# Antibody Fv substitutions against a polyketide cyclase/dehydrase

The target is a polyketide cyclase/dehydrase from Thermaceae.

Target sequence: MEYSLESTWALAAPLEAVWVALSDLERWPAWWPVVASVQPLKPGRADGSEAVYRLGGKVELRVCGVKPPESLEFHTETVLARWTLRFEEGTTLLHLSAWGCDDRERFAQAMSAGARGLARYLGVQLLEAGSWSAPNDPSIFP

Starting Fv, numbered sequentially along each chain: VH: QVQLVQSGAEVKKPGASVKVSCKAFGYTFTRYNIHWVRQAPGQGLEWVGWINPKKGETNYAQKFQGRVTMTRDTSISTAYMELSRLRSDDTAVYYCARDYDFFPSIDIWGQGTMVTVSS VL: DIQMTQSPSSVSASVGDRVTIACRASESINELLNWYQQRPGKAPQLLIYAASNLKSGVPSRFSGSGSGTDFTLTINSLQPEDFATYYCQQDYSTSYTFGGGTKLEIK

In silico complex, binder last:
Amino acid sequence: MEYSLESTWALAAPLEAVWVALSDLERWPAWWPVVASVQPLKPGRADGSEAVYRLGGKVELRVCGVKPPESLEFHTETVLARWTLRFEEGTTLLHLSAWGCDDRERFAQAMSAGARGLARYLGVQLLEAGSWSAPNDPSIFP
Amino acid sequence: QVQLVQSGAEVKKPGASVKVSCKAFGYTFTRYNIHWVRQAPGQGLEWVGWINPKKGETNYAQKFQGRVTMTRDTSISTAYMELSRLRSDDTAVYYCARDYDFFPSIDIWGQGTMVTVSS
Amino acid sequence: DIQMTQSPSSVSASVGDRVTIACRASESINELLNWYQQRPGKAPQLLIYAASNLKSGVPSRFSGSGSGTDFTLTINSLQPEDFATYYCQQDYSTSYTFGGGTKLEIK
Repeated sequence: MEYSLESTWALAAPLEAVWVALSDLERWPAWWPVVASVQPLKPGRADGSEAVYRLGGKVELRVCGVKPPESLEFHTETVLARWTLRFEEGTTLLHLSAWGCDDRERFAQAMSAGARGLARYLGVQLLEAGSWSAPNDPSIFP
Repeated sequence: QVQLVQSGAEVKKPGASVKVSCKAFGYTFTRYNIHWVRQAPGQGLEWVGWINPKKGETNYAQKFQGRVTMTRDTSISTAYMELSRLRSDDTAVYYCARDYDFFPSIDIWGQGTMVTVSS
Repeated sequence: DIQMTQSPSSVSASVGDRVTIACRASESINELLNWYQQRPGKAPQLLIYAASNLKSGVPSRFSGSGSGTDFTLTINSLQPEDFATYYCQQDYSTSYTFGGGTKLEIK
């Protein structure tokens, strides 16, 4: 049975500030302490889709969907991931779903580091961060 | 169970080459980089380089550039390290190790292969 | 290459002691520092990744801290099985480097 890894981050921040930090992948090393580098390999379309980056000099990431300011979708050779954002009563909620990632411990630690790092970068309060696994989603990789 | 199993000990003369193998079990070989790390007797750990098994892409420590070649055979889930123009200070245990996929850190090590270079 | 400097090179301590091992990077590596334990005659084993995160199965008496250039490994209430050599290692660069190691001897 295939499963997804999930994480939710709640930040006391405006939606647009969070979106800018998230959607500019070259900025990730500035706030995400476990991301060493993001190198552009191929420019994308005007909306950022189809752009290719190399993370940490080893993993190629292709952006496959961008819906500002609410959704960013990307894949590597083995992982499909989707960020979704929504704003509720002064809080931006970021939700990541990742399929094909097979280390729950490393995922949870990377998510915890990212949530803390992003809050610090934006100068806002981290209200909540959590990670879990969920049953399969048959729509993944149609 | 996840493990890396290396080829047996080698004794070589200076000027020769050695090729050490590292066979992966219990996981999808092409999803993780394989690192080579050596340890001379009584000394610390020294990174030699890594190979991406999917693409065959390599990155070598500058000290070994020009003398080391890392390859793989994905059909048998095996990585290789060849070190040429051996000299006595290449005597060491050579480890292969798996780099964690999406979030880096070496998490699984082979048992090591002793390479002795002596005249 | 990023130079990793460990200190001390060796330390002797008694069971129950608290031991702290330092690691310094020649340039900032954010939190991308790992700690390994190597028992005599064995391959290294990951203890701590990303500066402060214990690998599953590692006893809670081990802890790591630091960011940027200065990092520490702390062992609280030293046990006889902690006799080993400890290495820090950065994976910030695509060219990994290890510290020189710290040999921990139990009195």

All structures and binding outcomes here are computed predictions, untested by experiment.

## 1. Heavy-chain Y100F + light-chain Y49K

Heavy-chain Y100 in CDR-H3 rests against target D103 and R106, while light-chain framework Y49 lies along the target helix at E105, R106 and Q109. With both replaced, predicted binding is much weaker. The candidate cannot be placed reliably on the target. Lysine may be repelled by target R106, but neither substitution is tested alone.

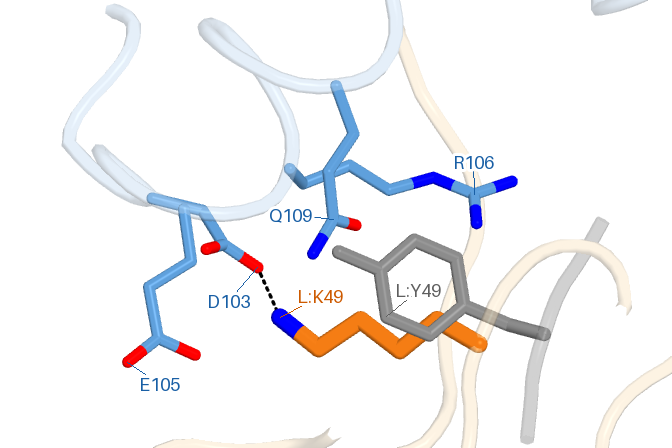
Light-chain Y49K near target D103, E105, R106 and Q109, with the old side chain gray, the new one orange and target residues blue. Each close-up shows one of several predicted models, with close polar atoms joined by dashes; the description keeps to bonds found in a majority of the models.

## 2. Heavy-chain Y100S + S105D

Both positions lie in CDR-H3, where Y100 contacts target D103 and R106, and S105 hydrogen-bonds to that same arginine. The candidate is predicted to bind far better and becomes the working design.

Heavy-chain D105 forms a salt bridge with target R106, and the backbone of heavy-chain S100 hydrogen-bonds to target K58. Heavy-chain W50 moves from target K58 to G57, while heavy-chain R31 and Y32 lose their bonds to target D102. Charge pairing and a less crowded loop could both contribute, though their shares are unknown.

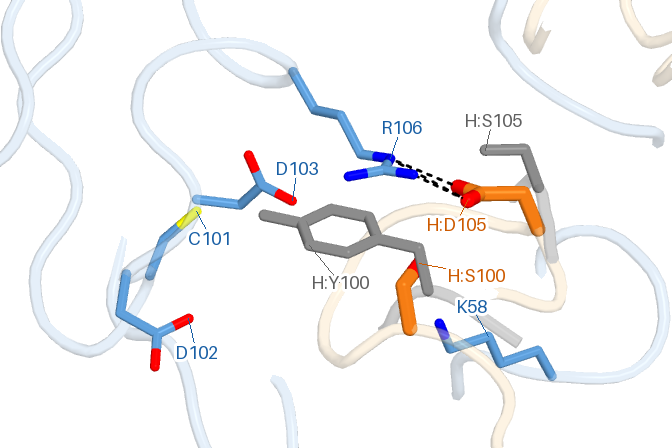
Heavy-chain Y100S + S105D with target K58, C101, D102, D103 and R106.

## 3. Heavy-chain R31T + D101S

R31 in CDR-H1 touches target T78 and hydrogen-bonds to the backbone of target G100. D101 in CDR-H3 bonds through its backbone to target K58 and sits near the like-charged target D102. Predicted affinity decreases sharply.

Heavy-chain T31 retains only the contact with target T78, and heavy-chain S101 has no stable partner. The lost hydrogen bonds may outweigh any relief of repulsion, but the cost cannot be assigned to either substitution.

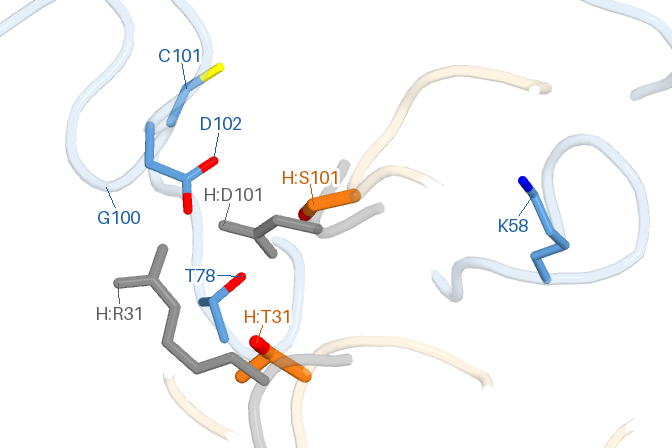
Heavy-chain R31T + D101S with target K58, T78, G100, C101 and D102.

## 4. Light-chain N30V + L32V

In CDR-L1, N30 hydrogen-bonds to the backbone of target P29 and touches target P33, while L32 covers target V34, V35 and A36. The pair is predicted to destabilize the complex severely. No dependable binding arrangement emerges. Valine lacks asparagine's amide and leucine's reach, so either change could loosen the hold on this target loop.

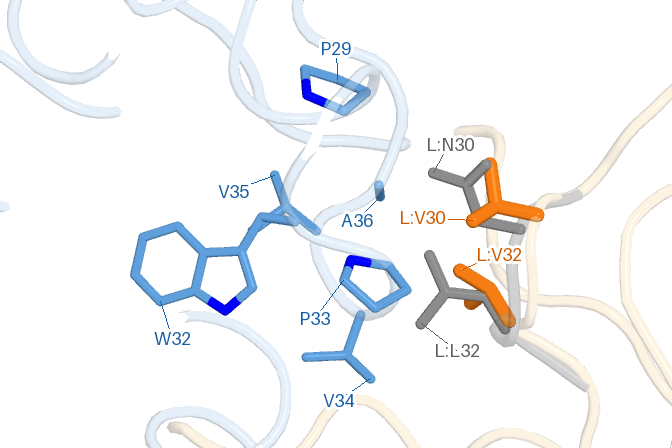
Light-chain N30V + L32V, overlaid on the working design's pose, with target P29, P33, V34, V35 and A36.

## 5. Heavy-chain K54A + S100T

K54 in CDR-H2 only grazes target E77, and S100 in CDR-H3 makes a backbone hydrogen bond to target K58. This candidate is predicted to bind worse. Both contacts survive, and heavy-chain T100 also meets target R106, so the contacts do not explain the decline.

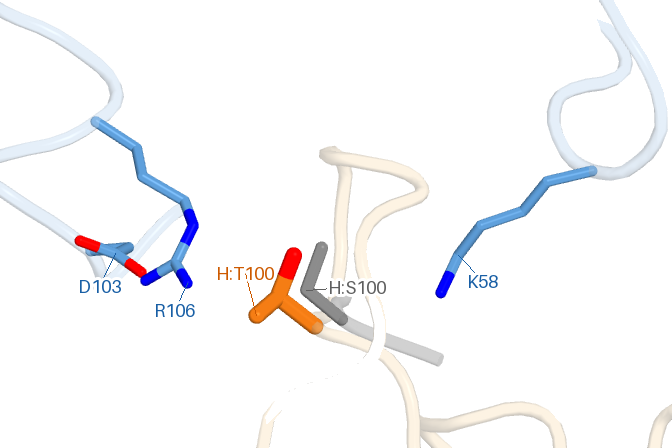
Heavy-chain S100T with target K58, D103 and R106.

## 6. Heavy-chain D101Y

This substitution alters only the CDR-H3 aspartate that lies near target D102 and bonds through its backbone to target K58. Predicted binding is far weaker, and the candidate's position on the target is uncertain. Since the serine-containing candidate also fares poorly, aspartate may support the loop's shape despite the nearby negative charge.

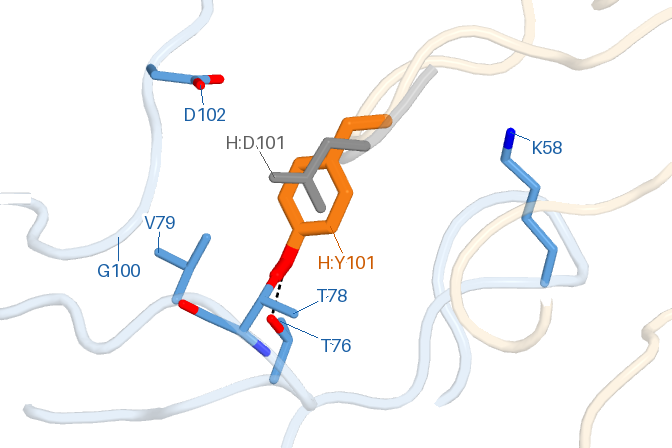
Heavy-chain D101Y with target K58, T76, T78, V79, G100 and D102.

## 7. Heavy-chain E57S + light-chain Y92F

Heavy-chain E57 in CDR-H2 pairs with target R54, close to the like-charged target E60. Light-chain Y92 in CDR-L3 lies against target A36 and S37, with backbone hydrogen bonds to the latter. The candidate is predicted to bind much worse.

Heavy-chain S57 makes no lasting contact, and light-chain F92 keeps only target A36. Losing the salt bridge, the hydrogen bonds or both could account for the drop.

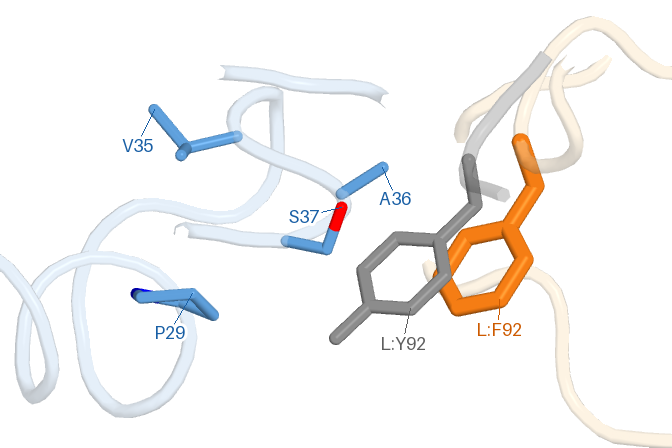
Light-chain Y92F with target P29, V35, A36 and S37.

## 8. Heavy-chain R31S + light-chain Y92K

Heavy-chain R31 engages target T78 and G100, and light-chain Y92 engages target A36 and S37. Replacing them greatly decreases predicted affinity. The serine merely brushes target T78, as the lysine does target A36. Two separate patches thus lose contact together, plausibly because serine is too short and lysine offers no flat ring.

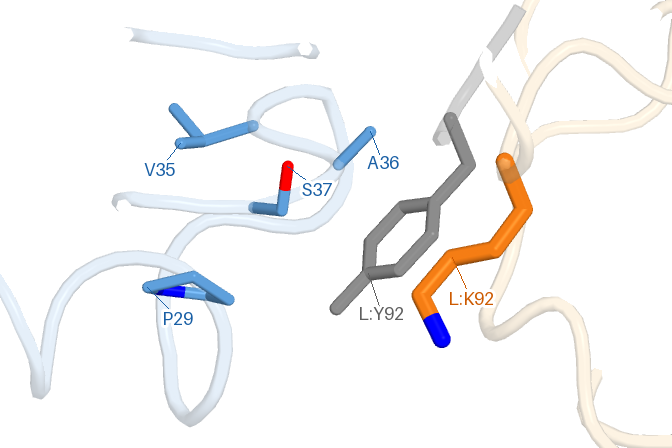
Light-chain Y92K with target P29, V35, A36 and S37.

## 9. Heavy-chain Y32H

Y32 in CDR-H1 has only marginal contact with target D102. Predicted binding is weaker with histidine, which finds no consistent partner. In CDR-H3, S100 and F102 gain contact with target R106, but D101 loses its hydrogen bond to target K58 and F102 leaves target V79. The cost may therefore arise indirectly, through that loop.

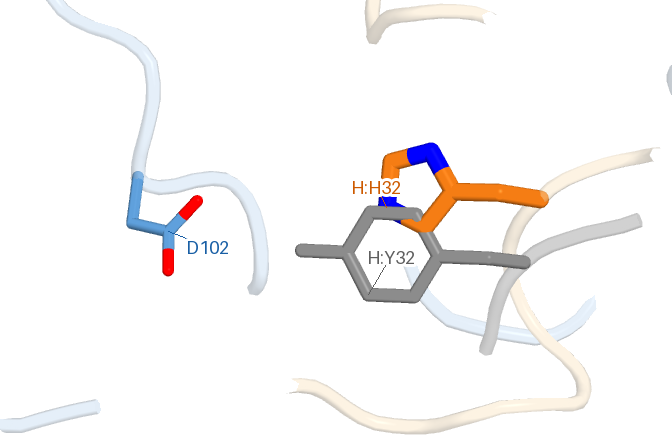
Heavy-chain Y32H with target D102.

## 10. Heavy-chain D99E

D99 in CDR-H3 sits against target K58 and forms a salt bridge with it. Predicted affinity increases, and this candidate becomes the working design.

Glutamate preserves both interactions while the binding pose shifts. Heavy-chain W50 returns from target G57 to K58, heavy-chain S100 meets target R106, and heavy-chain F102 reaches target L5. Heavy-chain E57 also escapes its like-charge contact with target E60. The extra methylene probably lets the Fv settle more favorably without breaking the charge pair.

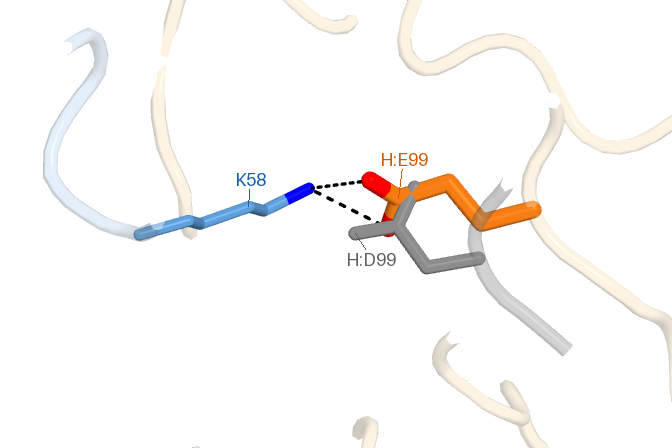
Heavy-chain D99E with target K58.

## 11. Light-chain D91E

D91 in CDR-L3 has no persistent contact with the target. Lengthening it is predicted to destabilize the complex greatly. Glutamate makes no such contact either, yet heavy-chain E99 loses its packing against target K58 and heavy-chain F102 leaves target L5. This suggests that light-chain D91 helps position CDR-H3.

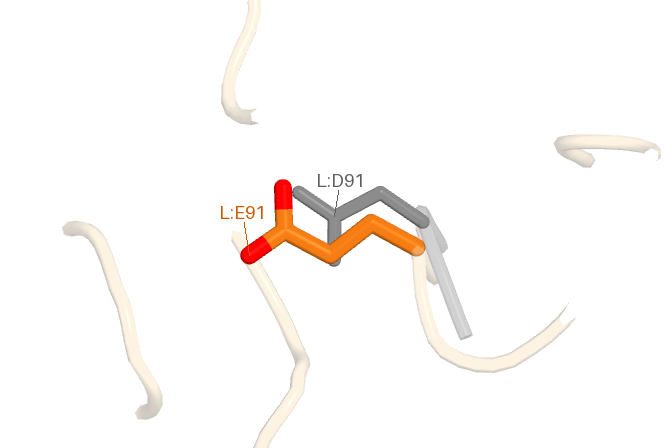
Light-chain D91E, with no target residue near enough to draw.

## 12. Heavy-chain R31S + N33D

In CDR-H1, R31 contacts target T78 and the backbone of target G100, while N33 skims target K58. Predicted binding is far weaker. Without a trustworthy pose, the new contacts are unknown. Losing the arginine is a plausible cause, given its other replacements, but the added negative charge could also matter.

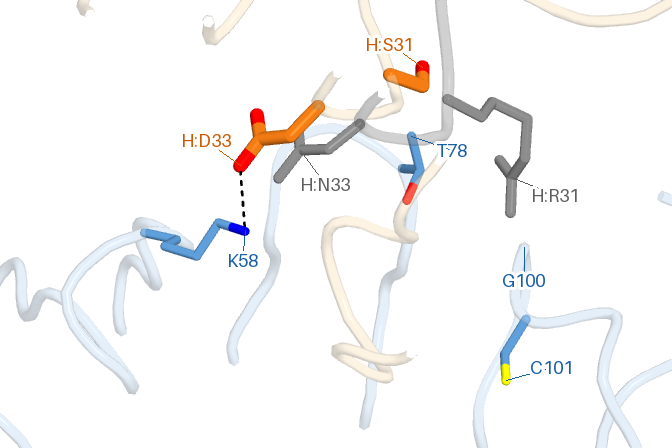
Heavy-chain R31S + N33D with target K58, T78, G100 and C101.

## 13. Light-chain Y96W

Y96 in CDR-L3 hydrogen-bonds to target K58. With tryptophan, the Fv is predicted to bind far worse. The new ring scarcely contacts that lysine, and light-chain T94 no longer rests against it. Tyrosine's hydroxyl can accept a hydrogen bond from lysine, and the bulkier indole has no equivalent oxygen, which likely explains the loss.

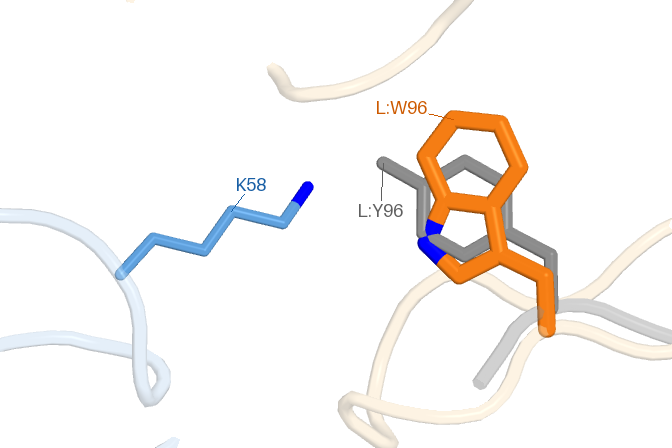
Light-chain Y96W with target K58.

## 14. Heavy-chain D107R

D107 in CDR-H3 forms a salt bridge with target R106. Predicted affinity decreases steeply when its charge is reversed. The new arginine pairs with target D103 but lies close to target R106, and heavy-chain F102 loses target L5. The new salt bridge apparently cannot compensate for turning an attraction into a repulsion.

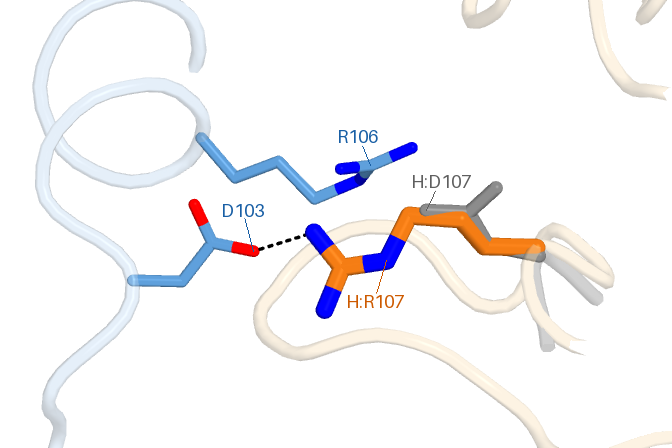
Heavy-chain D107R with target D103 and R106.

## 15. Heavy-chain Y32H

In the working design, which now carries heavy-chain E99, Y32 of CDR-H1 has no sustained target contact. Predicted binding is essentially unchanged, and the substitution is not kept. Histidine likewise stays unengaged, while heavy-chain R31 gains a hydrogen bond to the backbone of target T78. The contrast with candidate 9 suggests that this substitution's cost depends on the surrounding pose.

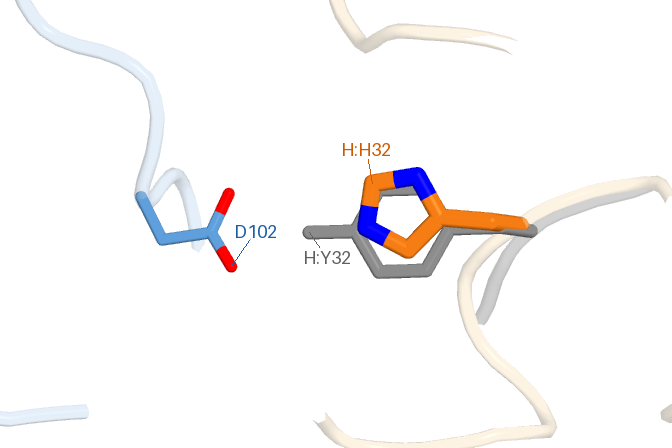
Heavy-chain Y32H with target D102.

## The best design and what the target favors

The best design is candidate 10, carrying heavy-chain D99E + Y100S + S105D. It is predicted to bind far better than the starting Fv, and its interface is modelled with confidence.

Final Fv: VH: QVQLVQSGAEVKKPGASVKVSCKAFGYTFTRYNIHWVRQAPGQGLEWVGWINPKKGETNYAQKFQGRVTMTRDTSISTAYMELSRLRSDDTAVYYCARESDFFPDIDIWGQGTMVTVSS VL: DIQMTQSPSSVSASVGDRVTIACRASESINELLNWYQQRPGKAPQLLIYAASNLKSGVPSRFSGSGSGTDFTLTINSLQPEDFATYYCQQDYSTSYTFGGGTKLEIK

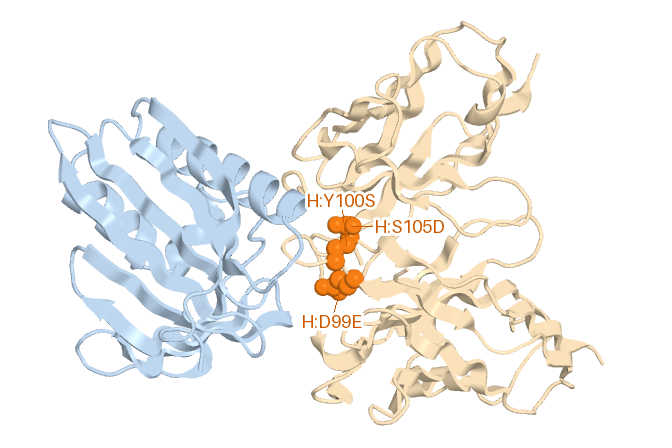
The final complex, with the target pale blue, the Fv pale orange and side chains that differ from the start as orange spheres.

The predictions favor acidic partners for target K58 and R106. Target K58 is best served by glutamate at heavy-chain 99 and a hydrogen-bonding tyrosine at light-chain 96. Target R106 pairs with aspartates at heavy-chain 105 and 107, alongside a small serine at heavy-chain 100, although the gain at 100 and 105 is seen only jointly.

Aromatic and aliphatic side chains surround these charges in the model. Heavy-chain F102 and F103, never varied here, join light-chain Y49 against the target helix, while light-chain L32 and Y92 cover the target loop around A36. Heavy-chain R31 reaches target T78 and G100. Keeping these last four residues is favored, though only paired substitutions test them.

The predictions disfavor a positive charge at heavy-chain 107, tyrosine at heavy-chain 101 and tryptophan at light-chain 96. They also caution against treating conservative changes as harmless: replacing aspartate with glutamate strengthens predicted binding at heavy-chain 99 but greatly weakens it at light-chain 91, which has no stable target contact.